Q: The target is a plasmid stabilization system protein from Pseudomonadota: MPRRIVILDSAKVEFKDIKKHVKKEFGESVWNAVNAEYKNSFNLIKNNPEIGSHIDELKELGITNVKYALVRQTRVVYEFDESLVLIHMLIHTRRDFRTHLFKRLFNQ

The starting nanobody, numbered sequentially, is: EVQLVESGGGLVQPGRSLTLSCAASGFTVSTAGMGWYRQAPGKQRELVAAIFLDRIEYADSVKGRFTISRDNAKNSIYLQMNSLRPEDTALYYCAARLLFSGKDYWGQGTQVTVSS

Backbone model:
Amino acid sequence: MPRRIVILDSAKVEFKDIKKHVKKEFGESVWNAVNAEYKNSFNLIKNNPEIGSHIDELKELGITNVKYALVRQTRVVYEFDESLVLIHMLIHTRRDFRTHLFKRLFNQ
Amino acid sequence: EVQLVESGGGLVQPGRSLTLSCAASGFTVSTAGMGWYRQAPGKQRELVAAIFLDRIEYADSVKGRFTISRDNAKNSIYLQMNSLRPEDTALYYCAARLLFSGKDYWGQGTQVTVSS
């Protein structure tokens, strides 16, 4: 049974920012390639969410249904169950995950 | 049912100390973003201190005077308030921000009054 995939509003904002940045710095052709990689990654996650990597900080807390997949220099962080995949955030690989979550939790 | 219960507020003289406590039930404090907020009459509620995993942040106005801590065994957080000033007078709230739920939970608050 195929899962549904939903991109949450917070991730949509981050996706728009990535699109804007990539188009500005590298142009439309590079953006088209990057966008295709995102679409492919979302399809892979939808069909088999277990292929993602564990997030060490969450694994330590016993949270195993939240993972990430890489698209270039971006971590696509998602939550899943048997019927649904939720894309929660897109975070650059150089960003500290704990700092990013902290800012997200407290709107700083 | 999630509950947060603050305690430890009171009337104190400037320069003295208080420790606030927040006991949590219905979730585990180590898995959440936990914070202390305060609100003085006629003012907006402001973040005082926050803790998530190993990260702690303070409002500039309280750095060096206040310390947030977490006790996982008691499922509680604390705010040690030293060198209290009249401008610290406020209703202090414990808050929890659960991962991935988008929901905030608040206690009822505990009053801290710093006055000569």

All structures and binding changes here are computed predictions, not observations.

What does Leu53→Phe + Arg55→Val do in the binder's CDR2?

A: It is predicted to improve binding and becomes the incumbent, the design to beat. Phe53 sets a larger hydrophobic surface against the same target residues, Glu57, Leu61 and Arg98. Val55 still touches target Arg98 and Phe102 but gives up arginine's salt bridge to Asp96 and hydrogen bond to Thr99. Neither swap can be credited alone.

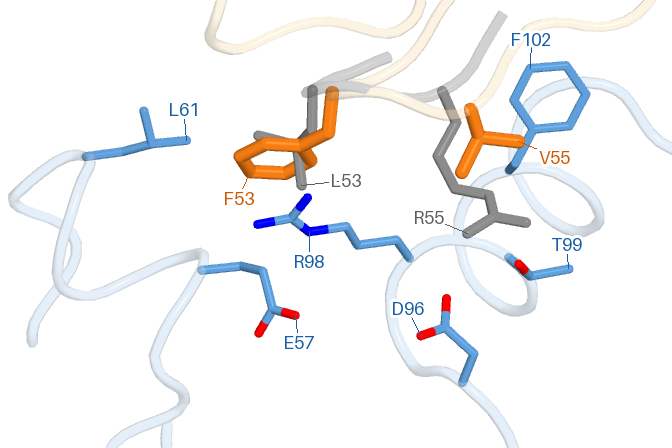
Leu53→Phe + Arg55→Val, with old side chains gray, new ones orange, and target residues, including Leu61, Arg98 and Phe102, blue. Here and below, any dashes link polar atoms that lie close in one sampled model; the text follows the consensus of the predictions, so the two can differ.

Q: How about Thr31→Val + Phe100→Ile, in CDR1 and CDR3?

A: The calculation strongly disfavors this mutant. In the incumbent, Thr31 meets target Leu61, and Phe100 rests against target Leu58, Val66 and His88. The mutant cannot be placed reliably, so its contacts offer no explanation.

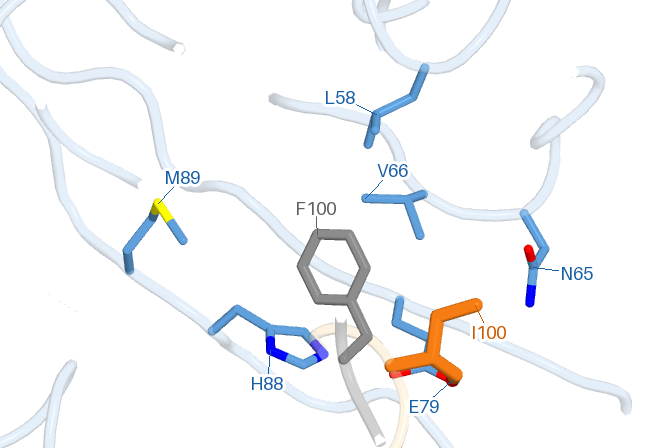
Phe100→Ile near target Leu58, Val66 and His88.

Q: And Leu99→Met + Phe100→Arg, both in CDR3?

A: This pair is predicted to impair binding severely. Leu99 had lain against target Leu101 and Leu105, but the new arrangement is uncertain. Putting a charge in Phe100's largely hydrophobic site may be costly, though methionine could contribute.

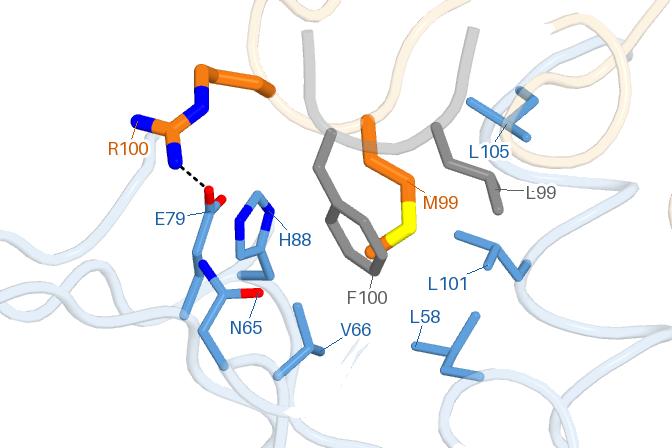
Leu99→Met + Phe100→Arg with target Leu58, Val66, His88, Leu101 and Leu105.

Q: What does Phe100→Leu do alone?

A: It is disfavored by the calculation. Leucine keeps target Val66 and His88 but loses Leu58, which binder Leu99 picks up. Hydrophobicity alone seems insufficient here; the broad ring probably fills the site better.

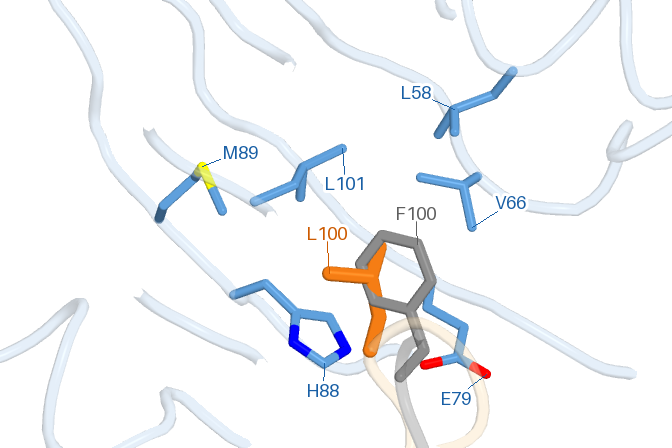
Phe100→Leu beside target Leu58, Val66 and His88.

Q: What about Arg97→Pro in CDR3?

A: Binding is predicted to suffer. Proline still touches target Leu105 and Phe106 but cannot donate arginine's hydrogen bond to the Leu105 backbone. Binder Thr31 and Phe53 also lose target Leu61, although binder Phe52 gains target Arg98.

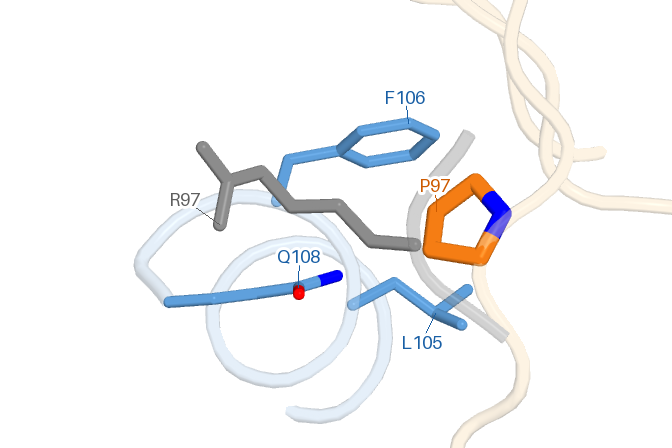
Arg97→Pro near target Leu105, Phe106 and Gln108.

Q: And Arg97→Lys?

A: The calculation favors it, and Lys97 joins the incumbent. Lysine, also long and positively charged, preserves the backbone hydrogen bond and the packing against target Leu105 and Phe106. These unchanged contacts do not explain the gain.

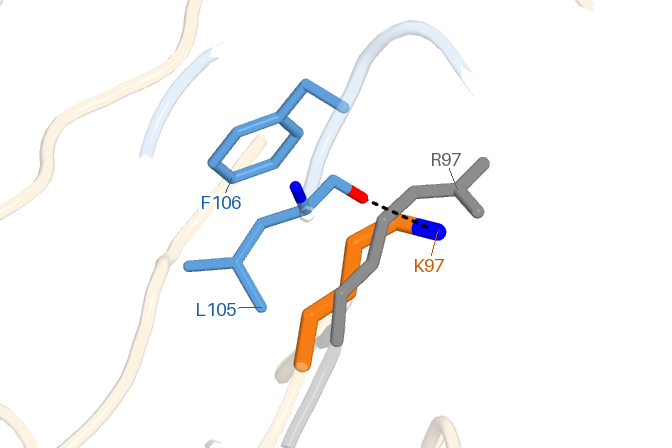
Arg97→Lys beside target Leu105 and Phe106.

Q: How does Val55→Glu + Phe100→Gln fare?

A: It is heavily disfavored by the calculation. Glu55 hydrogen-bonds to target Thr99 but leaves Arg98 and brings its negative charge near Asp96. Gln100 trades the ring's packing for a hydrogen bond to target Asn65, while binder Leu99 reaches target Leu58. Repulsion and lost hydrophobic contact could both matter.

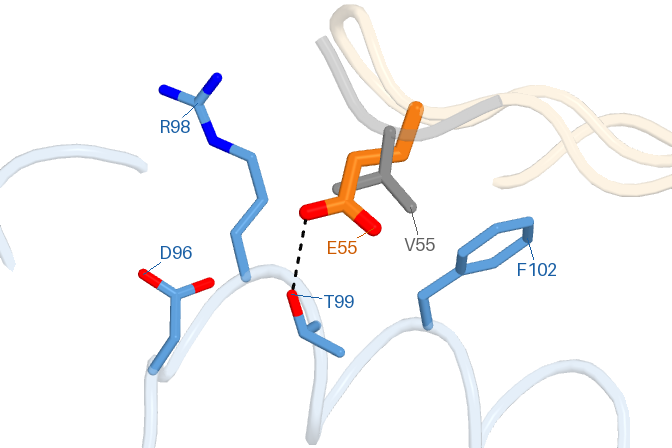
Val55→Glu among target Asp96, Arg98, Thr99 and Phe102.

Q: What happens with Gly35→Ser in CDR1?

A: The swap is predicted to impair binding. Glycine only grazes target Phe106, whereas serine presses against it. Binder Leu47 loses that ring, and Lys97 loses its hydrogen bond to target Leu105, suggesting that even a small side chain crowds this spot.

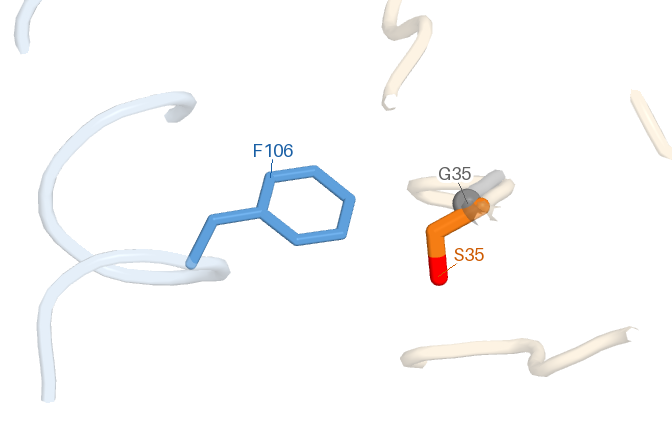
Gly35→Ser next to target Phe106.

Q: What about Val55→Met in CDR2?

A: Predicted binding is essentially unchanged, so valine stays. The longer methionine keeps target Arg98 and Phe102 and adds Thr99, without evident benefit.

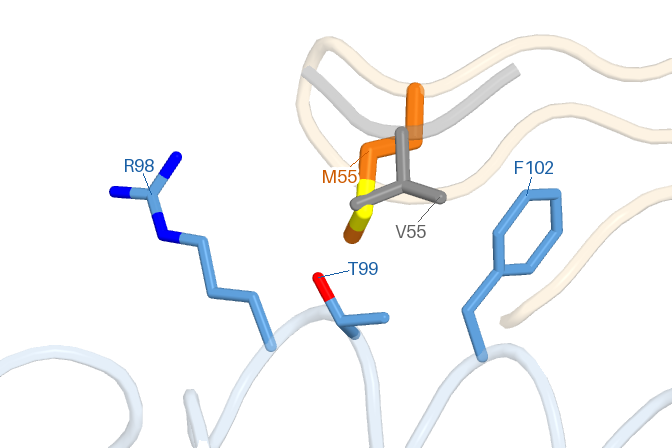
Val55→Met with target Arg98, Thr99 and Phe102.

Q: And Phe52→Leu, in the same loop?

A: This mutant is favored by the calculation and becomes the incumbent. Leucine lets go of target Arg98 but holds the hydrophobic helix face of Leu101, Phe102 and Leu105. Binder Phe53 now reaches target Leu101, perhaps because its smaller neighbor leaves room.

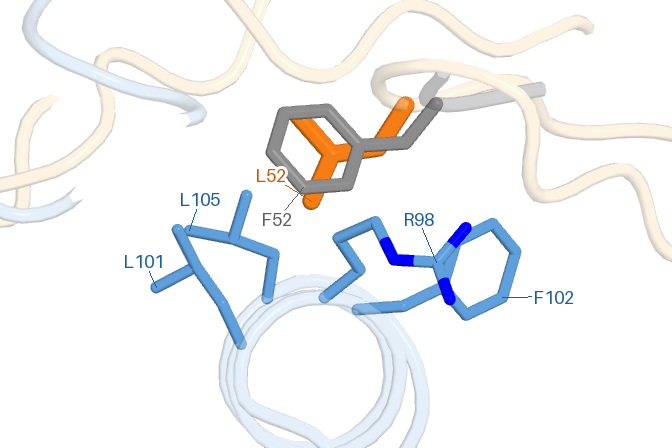
Phe52→Leu near target Arg98, Leu101, Phe102 and Leu105.

Q: What does Glu57→Asn do in the binder's CDR2?

A: The calculation is indifferent, and glutamate is kept. Both side chains lie against target Phe102, so that contact apparently needs no charge.

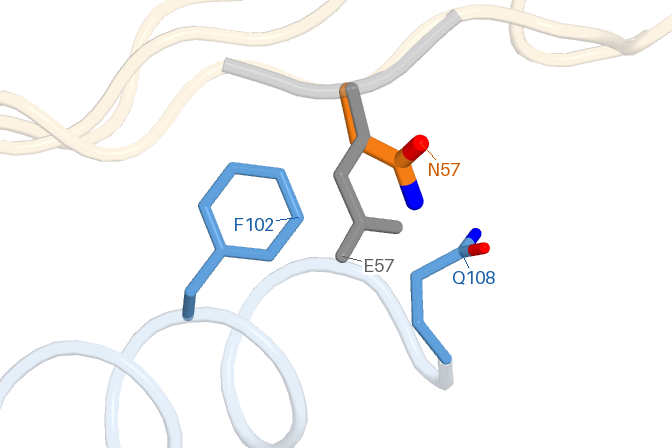
Binder Glu57→Asn beside target Phe102 and Gln108.

Q: How about Lys97→Trp in CDR3?

A: It is predicted to impair binding greatly. Tryptophan touches target Leu105 and Phe106, but the backbone hydrogen bond disappears, as does binder Leu47's contact with Phe106. Together with proline's result, this suggests the position suits a slender, flexible hydrogen-bond donor.

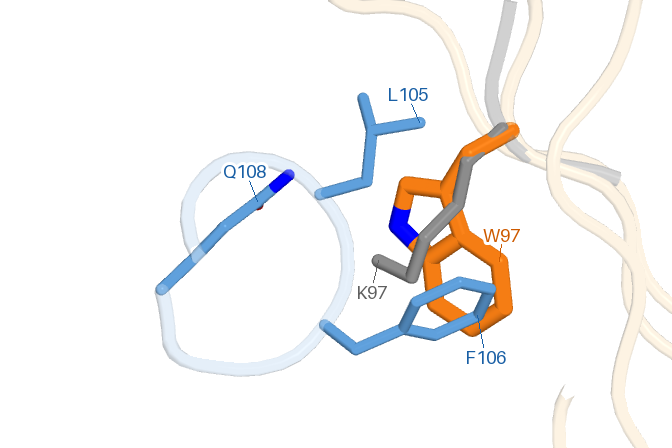
Lys97→Trp with target Leu105, Phe106 and Gln108.

Q: What comes of Val55→Tyr?

A: Predicted binding stays about level, and the incumbent stands. Tyrosine keeps target Phe102 and exchanges Arg98 for Thr99. Binder Tyr37 and Phe53 gain target Phe106 and Leu58, respectively, for no net advantage.

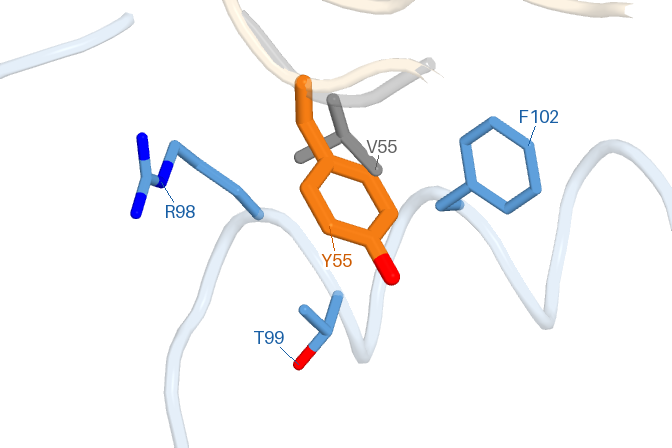
Val55→Tyr near target Arg98, Thr99 and Phe102.

Q: And Val55→Leu?

A: It is neither favored nor disfavored by the calculation, so Val55 remains. Like methionine, leucine adds target Thr99 to valine's contacts. Extra size seems tolerated here but unrewarded.

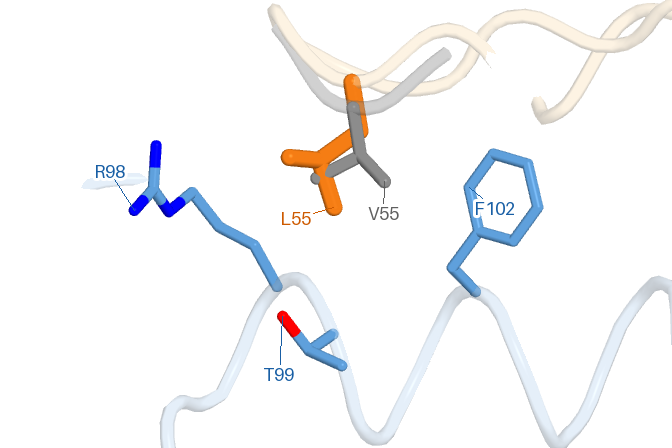
Val55→Leu beside target Arg98, Thr99 and Phe102.

Q: What about Leu98→Gly in CDR3?

A: This swap is predicted to improve binding and is carried forward. Either residue only brushes target Leu105, so contacts do not account for the gain. Glycine's backbone freedom might help the loop settle, but that is conjecture.

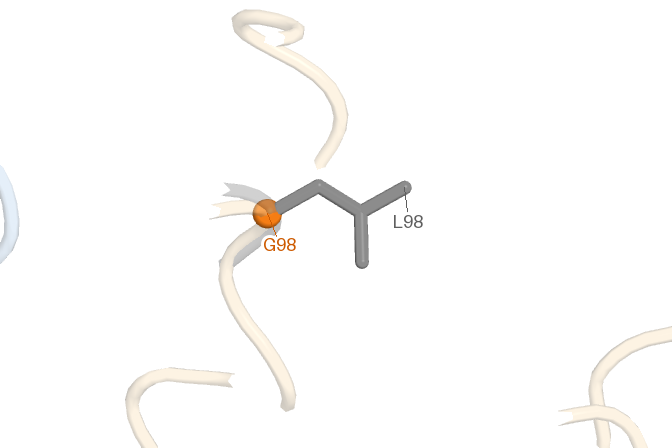
Leu98→Gly, with no target residue near enough to draw.

Q: How does Ser30→Arg in CDR1 fare?

A: The calculation finds little difference, and serine stays. Arginine lies against target Leu61, which serine hardly reaches, while binder Phe100 loses a contact with target Leu101. The two effects may cancel.

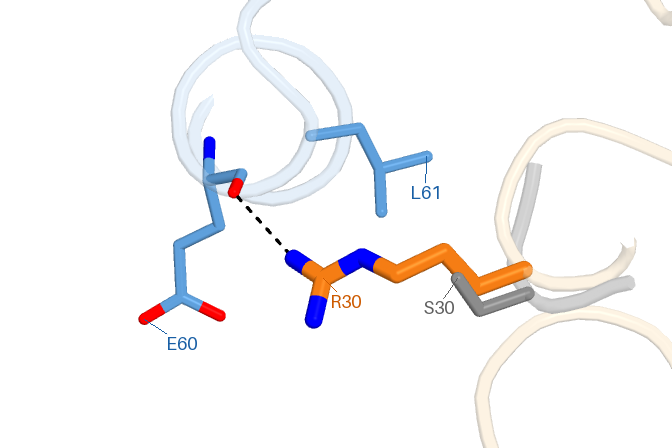
Ser30→Arg near target Glu60 and Leu61.

Q: Which design is best overall?

A: The incumbent carrying Phe52→Leu + Leu53→Phe + Arg55→Val + Arg97→Lys + Leu98→Gly. It is predicted to bind far better than the starting nanobody, and its interface is modelled with confidence.

Its sequence is: EVQLVESGGGLVQPGRSLTLSCAASGFTVSTAGMGWYRQAPGKQRELVAAILFDVIEYADSVKGRFTISRDNAKNSIYLQMNSLRPEDTALYYCAAKGLFSGKDYWGQGTQVTVSS

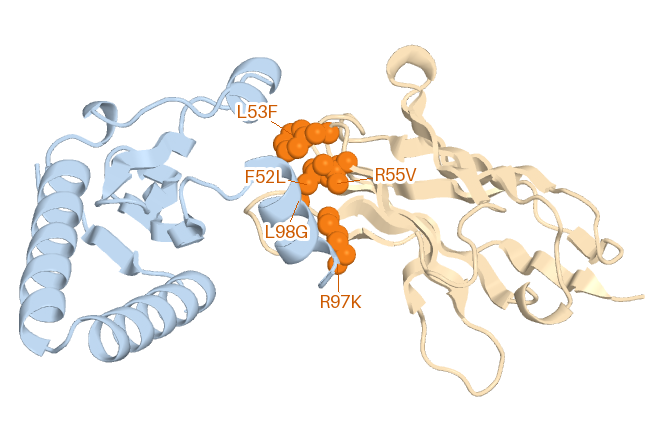
The final complex, with the target pale blue, the binder pale orange and the changed side chains as orange spheres.

Q: What does this target want from a binder?

A: The predictions favor hydrophobic cover for the target helix bearing Leu101, Phe102, Leu105 and Phe106, supplied by binder Leu47, Ala50, Leu52 and Leu99. Leucine is preferred to phenylalanine at 52. Two binder rings extend that surface: Phe53 toward target Leu61 and Phe97, and Phe100 toward target Leu58, Val66 and His88.

Among polar contacts, they favor lysine at binder 97, hydrogen-bonded to the target's Leu105 backbone. Binder Asp54 forms a salt bridge with target Arg98, though no swap tests it. Binder position 55 accepts valine, methionine, leucine or tyrosine, 57 takes glutamate or asparagine, and glycine is preferred at 35 and 98.

The predictions argue against replacing Phe100, putting proline or tryptophan at binder 97, crowding target Phe106 and, less certainly, placing a negative charge beside target Asp96.